# Nanobody variants against SCO1/SenC

The target is the electron transport protein SCO1/SenC from Rhodobacterales.

Target sequence: MRRLIAPLIATLTLAAPVAAHDGAHAPAPPREVALAEEPLALPNLPVTDRHGMRGGFRDMVGGSSSVILSFSYTACESLCNVTNALLSVVDAGLEADPNAELRIVTVAIDARRDTPEALDAEAEALSASPHWLWLTGGARGTRPLLDLLRFPPAAIEDHDPVFLVGRPCRGRFTRIVGLPDPDRLIALAEAQPPCSG

Starting nanobody, numbered sequentially along the chain: EVKLVESGGGLVQPGGSLRLSCAASGFTVSDSNNGWYRQTPGKQRDLVADILVDGSTDYGDSVKGRFTISRDNTKNTVYLQMNSLKPEDTAVYYCAAFVLSSLPLEYWGQGTQVTVSS

Here is the predicted structure of the unmutated complex.
């Protein structure tokens, strides 16, 4: 096995991760994320947005636009802050581009905290554009919605952030585990195949 | 260009009626979820009534039984019939459209004042 990596690399799995063992004072390596494509038909379960408007989840997300699904709760003090900061950069880019065909969707994970009013306050604090939807399944619908999206039942602080990127009409999404650079997230969303092609 | 124009607001006595209209252009109202919202001084915009693409309706507790939301597809217009008006109904009323095939999804009118006073 070692000989396979020596000359041709044949080898490997061994891109030595030069930065993996660096101390806290060295430049960090680029953030690693895991990407996997999976079949996913968005459920049309009842949701409510930050304005109190009711609708079906699939209907409100839309069928033909490329979407970035994110999971968060209000008043988060750690990983959600970083996730929402990343999405604010993406959102500002969408607002600045009149030809943008992307939508950001944040799905609330804690129905007790994440009332429509709390979602609205969070969205306002982030200066969220109309491209950025904030949806809750409410007390009864949050767990079923998260289960169908395969968001783990463990608290968000127990694992890396998760994004789902795709066009709902295609019934397939790319799951991203980790925190990608904003430009990489945009590029992945823009590269999603069209509905009719 | 998507555009919403509210009309029909004004001054009315308690117990009176008004009909608000929201004329839409740039999209078909049957392809949207539509809402009427109101805002009083103090900054909370409250959902008063909605009508979804499938025609289902819902109302805030304080207006249920007194207000009716409807949609006329031939006039591309959403209505709010307000009966048995109370001083508490005094607010700026906004029409909203959530156009499910559009980016952005949501559009708002400029608002129309309703004042219920003796």
């Amino acid at each position: 096995m070692r000989r396979l990596i020596a000359p041709l690399i044949a080898t490997l799995t061994l891109a030595a991760p030069v930065a993996a063992h660096d101390g806290a004072h060295a430049p960090a390596p680029p953030r690693e994320v895991a990407l996997a494509e999976e079949p996913l038909a968005l459920p049309n379960l009842p949701v409510t947005d930050r304005h109190g408007m009711r609708g079906g989840f699939r209907d409100m997300v839309g069928g033909s636009s490329s979407v970035i699904l994110s999971f968060s709760y209000t008043a988060c003090e750690s990983l959600c802050n970083v996730t929402n900061a990343l999405l604010s950069v993406v959102d500002a880019g969408l607002e600045a581009d009149p030809n943008a065909e992307l939508r950001i969707v944040t799905v609330a994970i804690d129905a007790r905290r994440d009332t429509p009013e709390a979602l609205d306050a969070e969205a306002e604090a982030l200066s969220a554009s109309p491209h950025w939807l904030w949806l809750t399944g409410g007390a009864r619908g949050t767990r079923p919605l998260l289960d169908l999206l395969r968001f783990p039942p463990a608290a968000i602080e127990d694992h890396d952030p998760v994004f789902l990127v795709g066009r709902p009409c295609r019934g397939r999404f790319t799951r991203i585990v980790g925190l990608p650079d904003p430009d990489r997230l945009i590029a992945l969303a823009e590269a999603q195949p069209p509905c009719s092609g | 260009e998507v555009k919403l124009v509210e009309s029909g607001g004004g001054l009315v006595q308690p117990g009176g009626s008004l009909r608000l209209s929201c004329a839409a252009s740039g999209f078909t109202v049957s392809d949207s979820n539509n809402g009427w919202y109101r805002q009083t001084p103090g900054k909370q915009r409250d959902l008063v009534a909605d009508i979804l693409v499938d025609g289902s309706t819902d109302y805030g507790d304080s207006v249920k039984g007194r207000f009716t939301i409807s949609r006329d597809n031939t006039k591309n217009t959403v209505y709010l019939q307000m009966n048995s008006l109370k001083p508490e109904d005094t607010a700026v009323y906004y029409c909203a459209a959530f156009v499910l095939s559009s980016l952005p999804l949501e559009y708002w009118g400029q608002g129309t004042q309703v004042t219920v006073s003796s």

All structures here are computed, and every verdict on binding is a prediction from a modeled interface, not a measurement.

1. In terms of predicted binding, methionine in place of the binder's Asn33, with threonine in place of Pro104, is a large step backward from the starting design, which remains the running best. Asn33 in CDR1 hydrogen-bonds to the backbone of target Arg54, and Pro104 in CDR3 rests against target Pro130. The variant cannot be placed reliably. Methionine lacks the amide and threonine may loosen the loop, so either could be responsible.

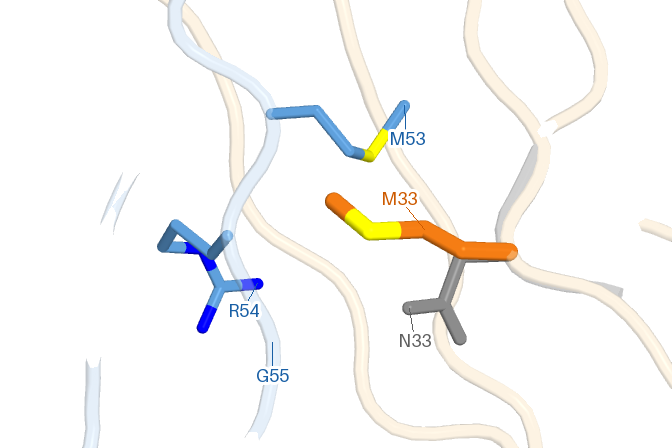
Methionine (orange) in place of Asn33 (gray), overlaid on the earlier pose, with target Met53, Arg54 and Gly55 in blue. Only one of the repeated predictions is pictured each time, with dashes for its possible hydrogen bonds; some don't hold up in repeat predictions, and the text doesn't count them.

2. In silico, with histidine in place of Leu100 and isoleucine in place of Leu105, affinity declines relative to the running best. These CDR3 leucines lie against target Asp59 and Leu133, respectively. A polar ring or a beta-branched side chain may fit less well, but the variant's pose is too uncertain to say.

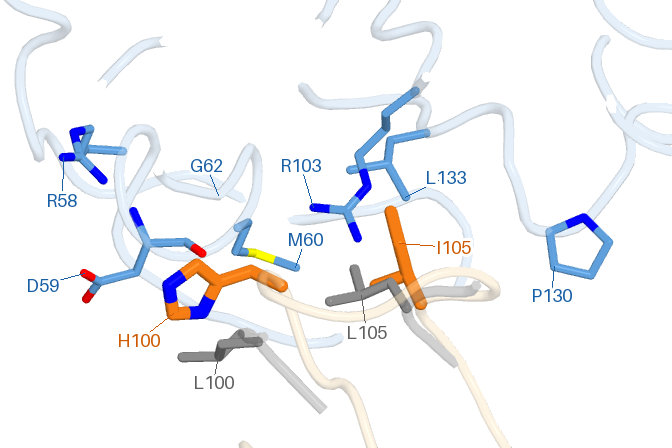
Histidine and isoleucine in place of Leu100 and Leu105, overlaid on the earlier pose near target Asp59, Pro130 and Leu133.

3. The design with serine in place of Phe98 and glutamine in place of Pro104 is predicted to bind far less tightly than the running best. Phe98 in CDR3 covers target Asp49, His51 and Met53, while Pro104 meets target Pro130. No dependable pose emerges. Serine could leave a gap where the ring sat, though losing the proline may matter too.

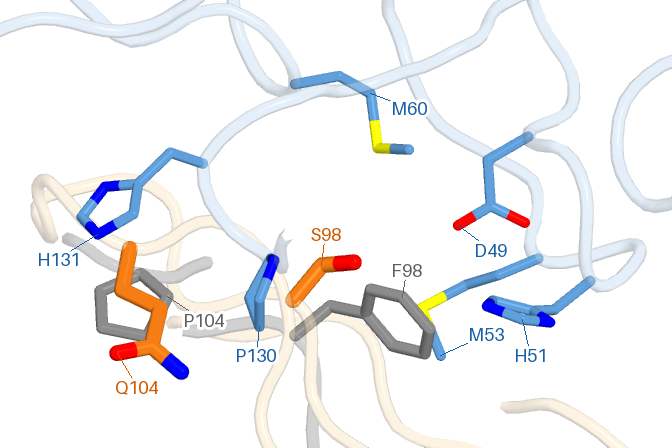
Serine and glutamine in place of Phe98 and Pro104, with target Asp49, His51, Met53 and Pro130.

4. Methionine in place of Glu106 yields a tighter predicted binder, which becomes the running best. The CDR3 glutamate hydrogen-bonds to target His51 but holds its negative charge near target Asp49. Methionine instead lies against target His51 and Met53, and relief of that repulsion probably adds to the packing. Elsewhere, binder Asp50 gains a hydrogen bond to the backbone of target Arg54, and Pro104 reaches target Met60 and Gly62. Some contacts go, including that of Phe98 with target Met53.

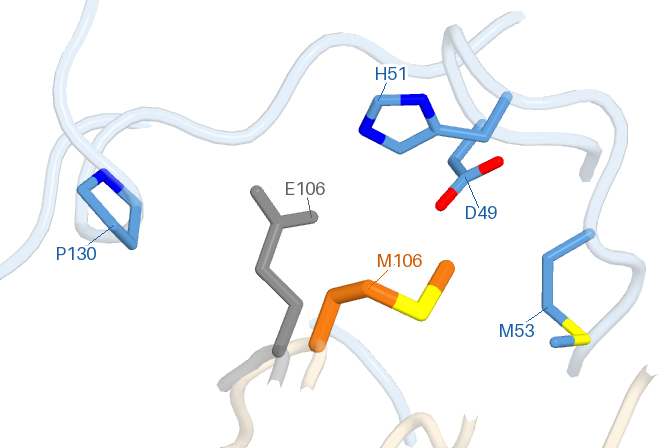
Methionine in place of Glu106, with target Asp49, His51, Met53 and Pro130.

5. For modeled binding, valine in place of Leu100 is a major setback from the running best. Leucine contacts target Asp59, whereas the valine variant has no trustworthy pose. This lone mutation shows that hydrophobic character is not enough here. Valine is shorter and branches nearer the backbone, so I suspect lost reach or an altered CDR3 shape.

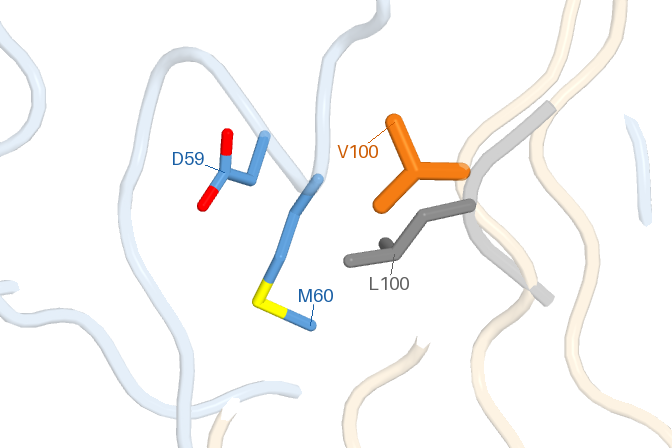
Valine in place of Leu100, beside target Asp59 and Met60.

6. With methionine in place of Asn34 and tyrosine in place of Ser56, computed affinity falls steeply relative to the running best. Asn34 in CDR1 only grazes target Met53, as Ser56 in CDR2 does target Arg54. Such slight contacts do not explain the loss, and the model cannot settle where the bulkier variant sits.

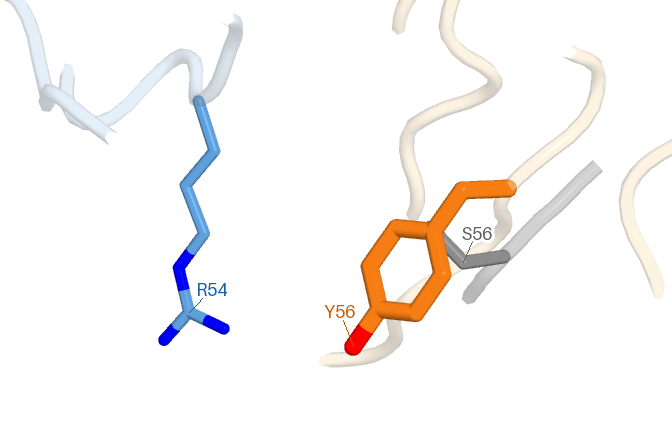
Tyrosine in place of Ser56, beside target Arg54.

7. The design with arginine in place of both Phe98 and Leu103 is predicted to bind more tightly than the running best, and takes over that role. Beforehand, Phe98 sits against target Met60 and Leu133, and Leu103 against target Arg103 and His131. Arg98 keeps the Met60 contact and adds a salt bridge to target Asp49. The binder's new Arg103 hydrogen-bonds to target His131 and the backbone of target Ala100 and Leu102. Both arginines approach the target's own Arg103, so their polar contacts presumably outweigh some repulsion, though neither mutation can be credited alone.

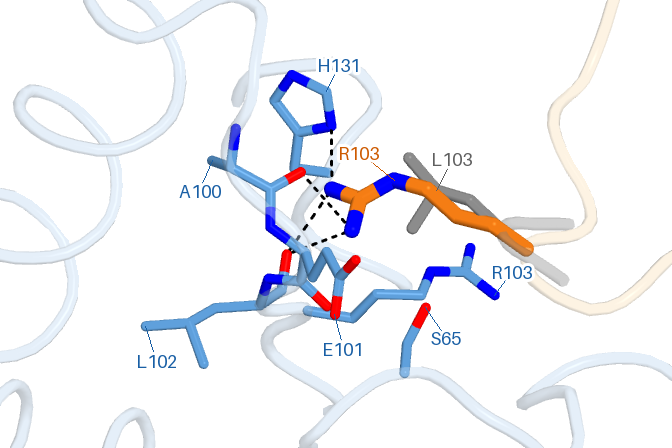
Arginine in place of binder Leu103, with target Ala100, Leu102, Arg103 and His131.

8. Tyrosine in place of Leu100, together with phenylalanine in place of Met106, yields a much looser binder in the prediction. The partners stay the same: target Asp59 for position 100, and target His51 and Met53 for position 106. Binder Ser102 loses a hydrogen bond to target Ser64, while Asn33 gains one to target Arg54. These contacts hardly account for the drop, although rigid rings may fit less comfortably than aliphatic chains.

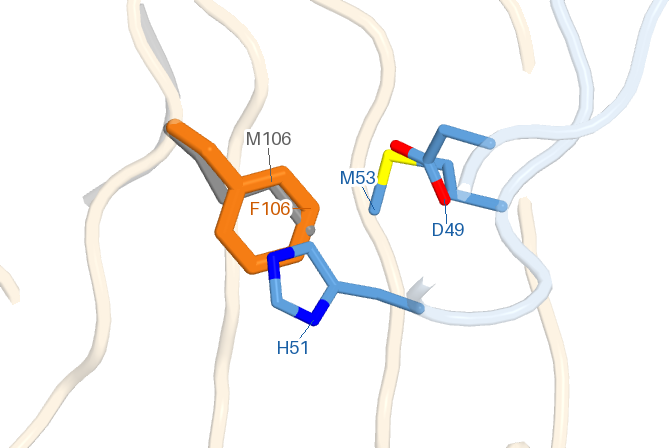
Phenylalanine in place of Met106, with target Asp49, His51 and Met53.

9. In terms of predicted binding, glycine in place of Asp58 with arginine in place of Met106 is a long step backward from the running best. Asp58 in CDR2 forms a salt bridge with target Arg54, and Met106 covers target His51 and Met53. The new pose is unreliable, but glycine cannot make that bridge, and arginine brings a charge to a site of nonpolar packing.

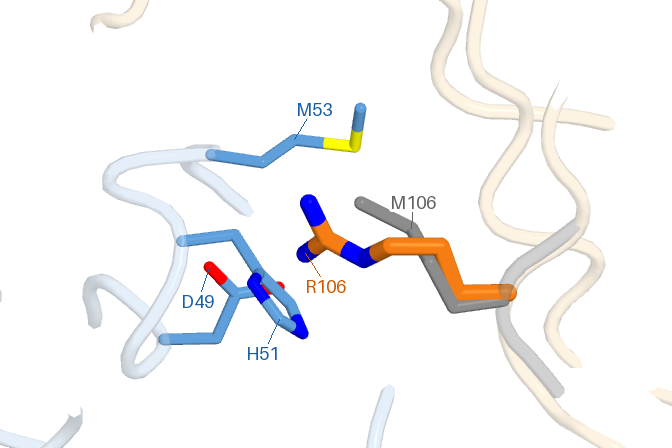
Arginine in place of Met106, overlaid on the earlier pose near target Asp49, His51 and Met53.

10. In silico, with glycine in place of Asp58 and leucine in place of binder Arg103, affinity is about on par with the running best, which is retained. Glycine gives up the salt bridge to target Arg54. Leucine loses the arginine's hydrogen bonds but still lies along target Arg103, now without repulsion. The effects may both be small or may cancel. Since glycine is tolerated here, Arg106 looks the likelier culprit in design 9.

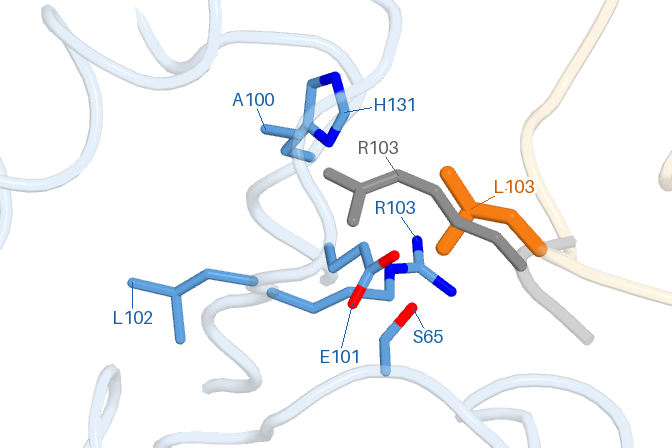
Leucine in place of binder Arg103, with target Ala100, Leu102, Arg103 and His131.

11. The design with isoleucine in place of Leu52 and leucine in place of binder Arg103 is expected to bind more tightly than the running best, and both mutations carry forward. Ile52 in CDR2 leans on target Arg54 as leucine did, and nearby Ser56 gains a hydrogen bond to that arginine. Leu103 again trades hydrogen bonds for uncharged packing against target Arg103. Compared with design 10, this one has Ile52 and keeps Asp58, which suggests that the advantage lies around target Arg54.

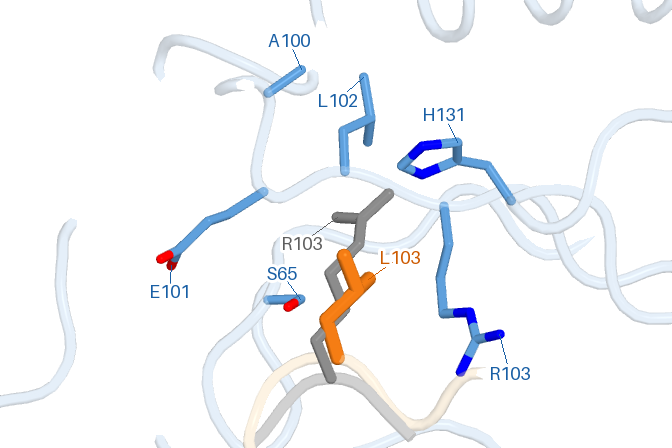
Leucine in place of binder Arg103, shown with target Ser65, Glu101, Arg103 and His131.

12. Leucine in place of Asn33, combined with glutamate in place of Pro104, yields a far weaker predicted binder. In the running best, Asn33 touches target Met53, while Pro104 nestles against target Met60, Val61 and Gly62 and hydrogen-bonds through its backbone to target Arg103. The variant finds no convincing pose. Glutamate seems ill suited to that uncharged patch, but the leucine may also contribute.

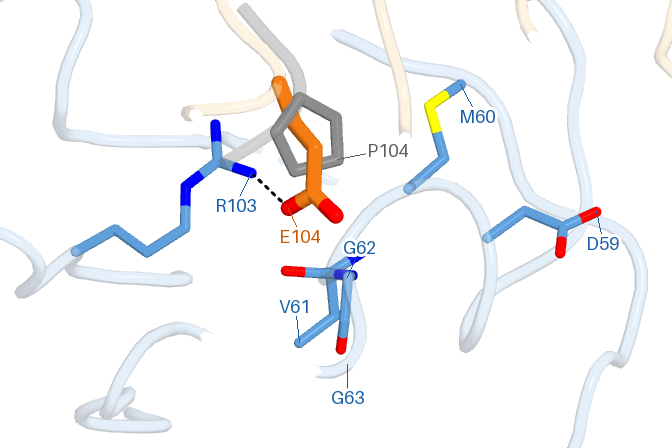
Glutamate in place of Pro104, with target Met60, Val61, Gly62 and Arg103.

13. For modeled binding, glutamate in place of Thr57 with phenylalanine in place of Ala96 is a large loss relative to the running best. Thr57 scarcely reaches target Arg54, and Ala96 is just as marginal to target Met53, so the contacts offer no explanation. The variant's placement is uncertain, though a large ring at the base of CDR3 might disturb the nanobody's own packing.

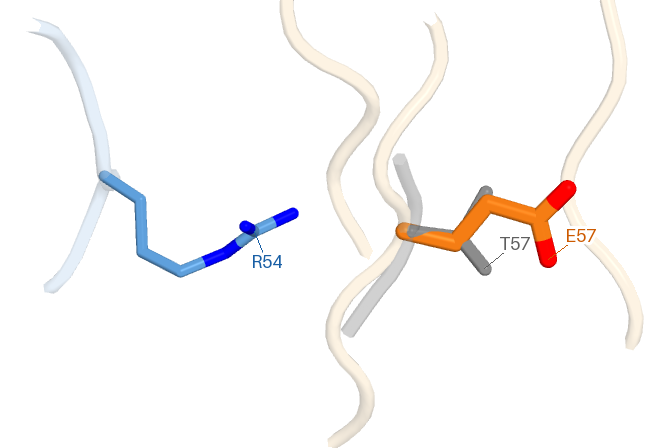
Glutamate in place of Thr57, overlaid on the earlier pose beside target Arg54.

14. With aspartate in place of Ser102, computed affinity is roughly level with the running best, and the mutation is not kept. Ser102 in CDR3 uses its backbone to hydrogen-bond with target Ser65. Aspartate keeps part of that bonding and adds packing and a hydrogen bond with target Ser64, apparently an even exchange along this polar loop.

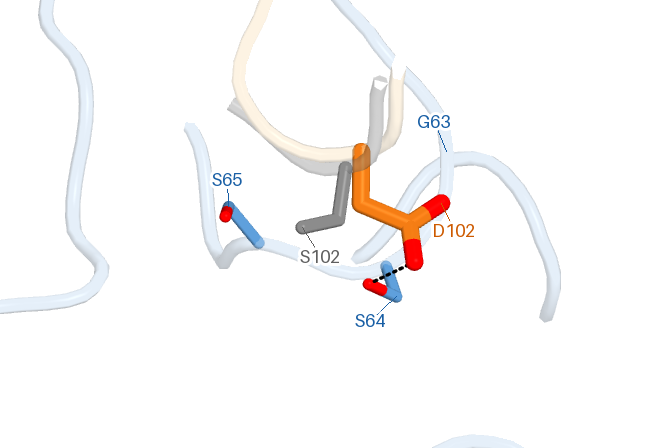
Aspartate in place of Ser102, with target Gly63, Ser64 and Ser65.

15. The design with glutamate in place of Ile52 and threonine in place of Leu105 is predicted to bind less tightly than the running best. Both positions keep their packing partners, with Glu52 adding a salt bridge to target Arg54 and Thr105 a backbone hydrogen bond to target Pro130. However, Ser56 loses its hydrogen bond to target Arg54, and framework Tyr37 and Leu47 lose their packing against target Met53 and Gly52, respectively. Those losses, plus the cost of desolvating polar groups, may outweigh the new bonds.

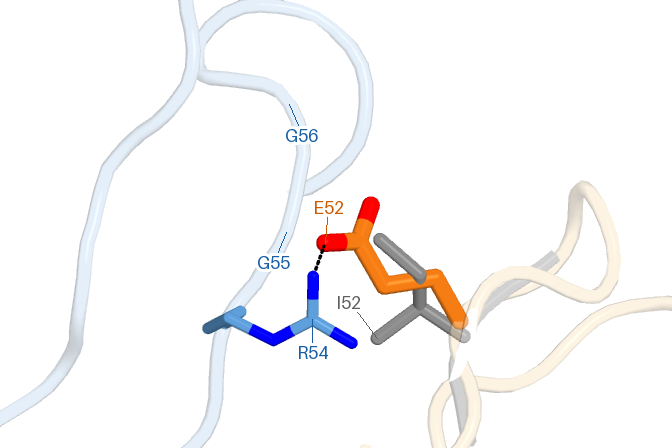
Glutamate in place of Ile52, with target Arg54, Gly55 and Gly56.

The best overall is design 11, which differs from the start by Ile52, Arg98 and Met106. Its interface is modeled with confidence, and its predicted binding is far better than the starting nanobody's.

Its sequence: EVKLVESGGGLVQPGGSLRLSCAASGFTVSDSNNGWYRQTPGKQRDLVADIIVDGSTDYGDSVKGRFTISRDNTKNTVYLQMNSLKPEDTAVYYCAARVLSSLPLMYWGQGTQVTVSS

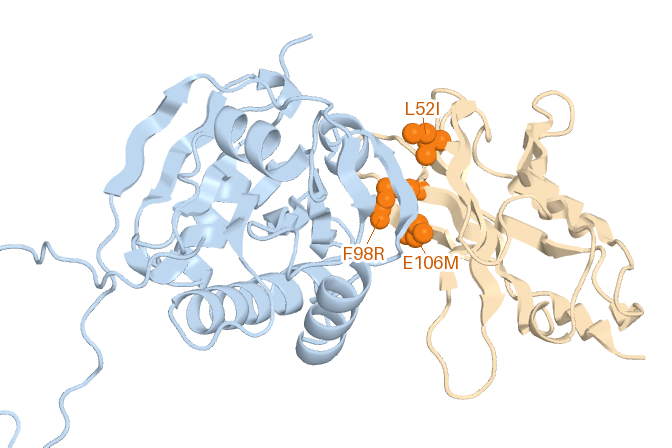
The whole final complex, with the target pale blue, the binder pale orange and side chains that differ from the start as orange spheres.

The predictions favor a binder that surrounds target Arg54, with salt bridges from Asp50 and Asp58, aliphatic packing from Ile52 and hydrogen bonding from Ser56, although Asp58 is dispensable in one combination. Near target Asp49, they prefer uncharged, flexible methionine to glutamate at binder position 106, where it joins framework Tyr37 and Trp108 around target His51. Binder Arg98 supplies a countercharge to Asp49, though it is never tested alone.

In the rest of CDR3, they favor leucine at 100 against target Asp59, proline at 104 against target Met60 to Gly62, and leucines at 103 and 105 against target Arg103 and Pro130. Position 102 accepts serine or aspartate. The clearest things to avoid are valine at 100 and glutamate at 106. Paired mutations also argue, less directly, against replacing Asn33 or Pro104, adding bulk at marginal positions, and trading aliphatic side chains for polar ones at 52 and 105.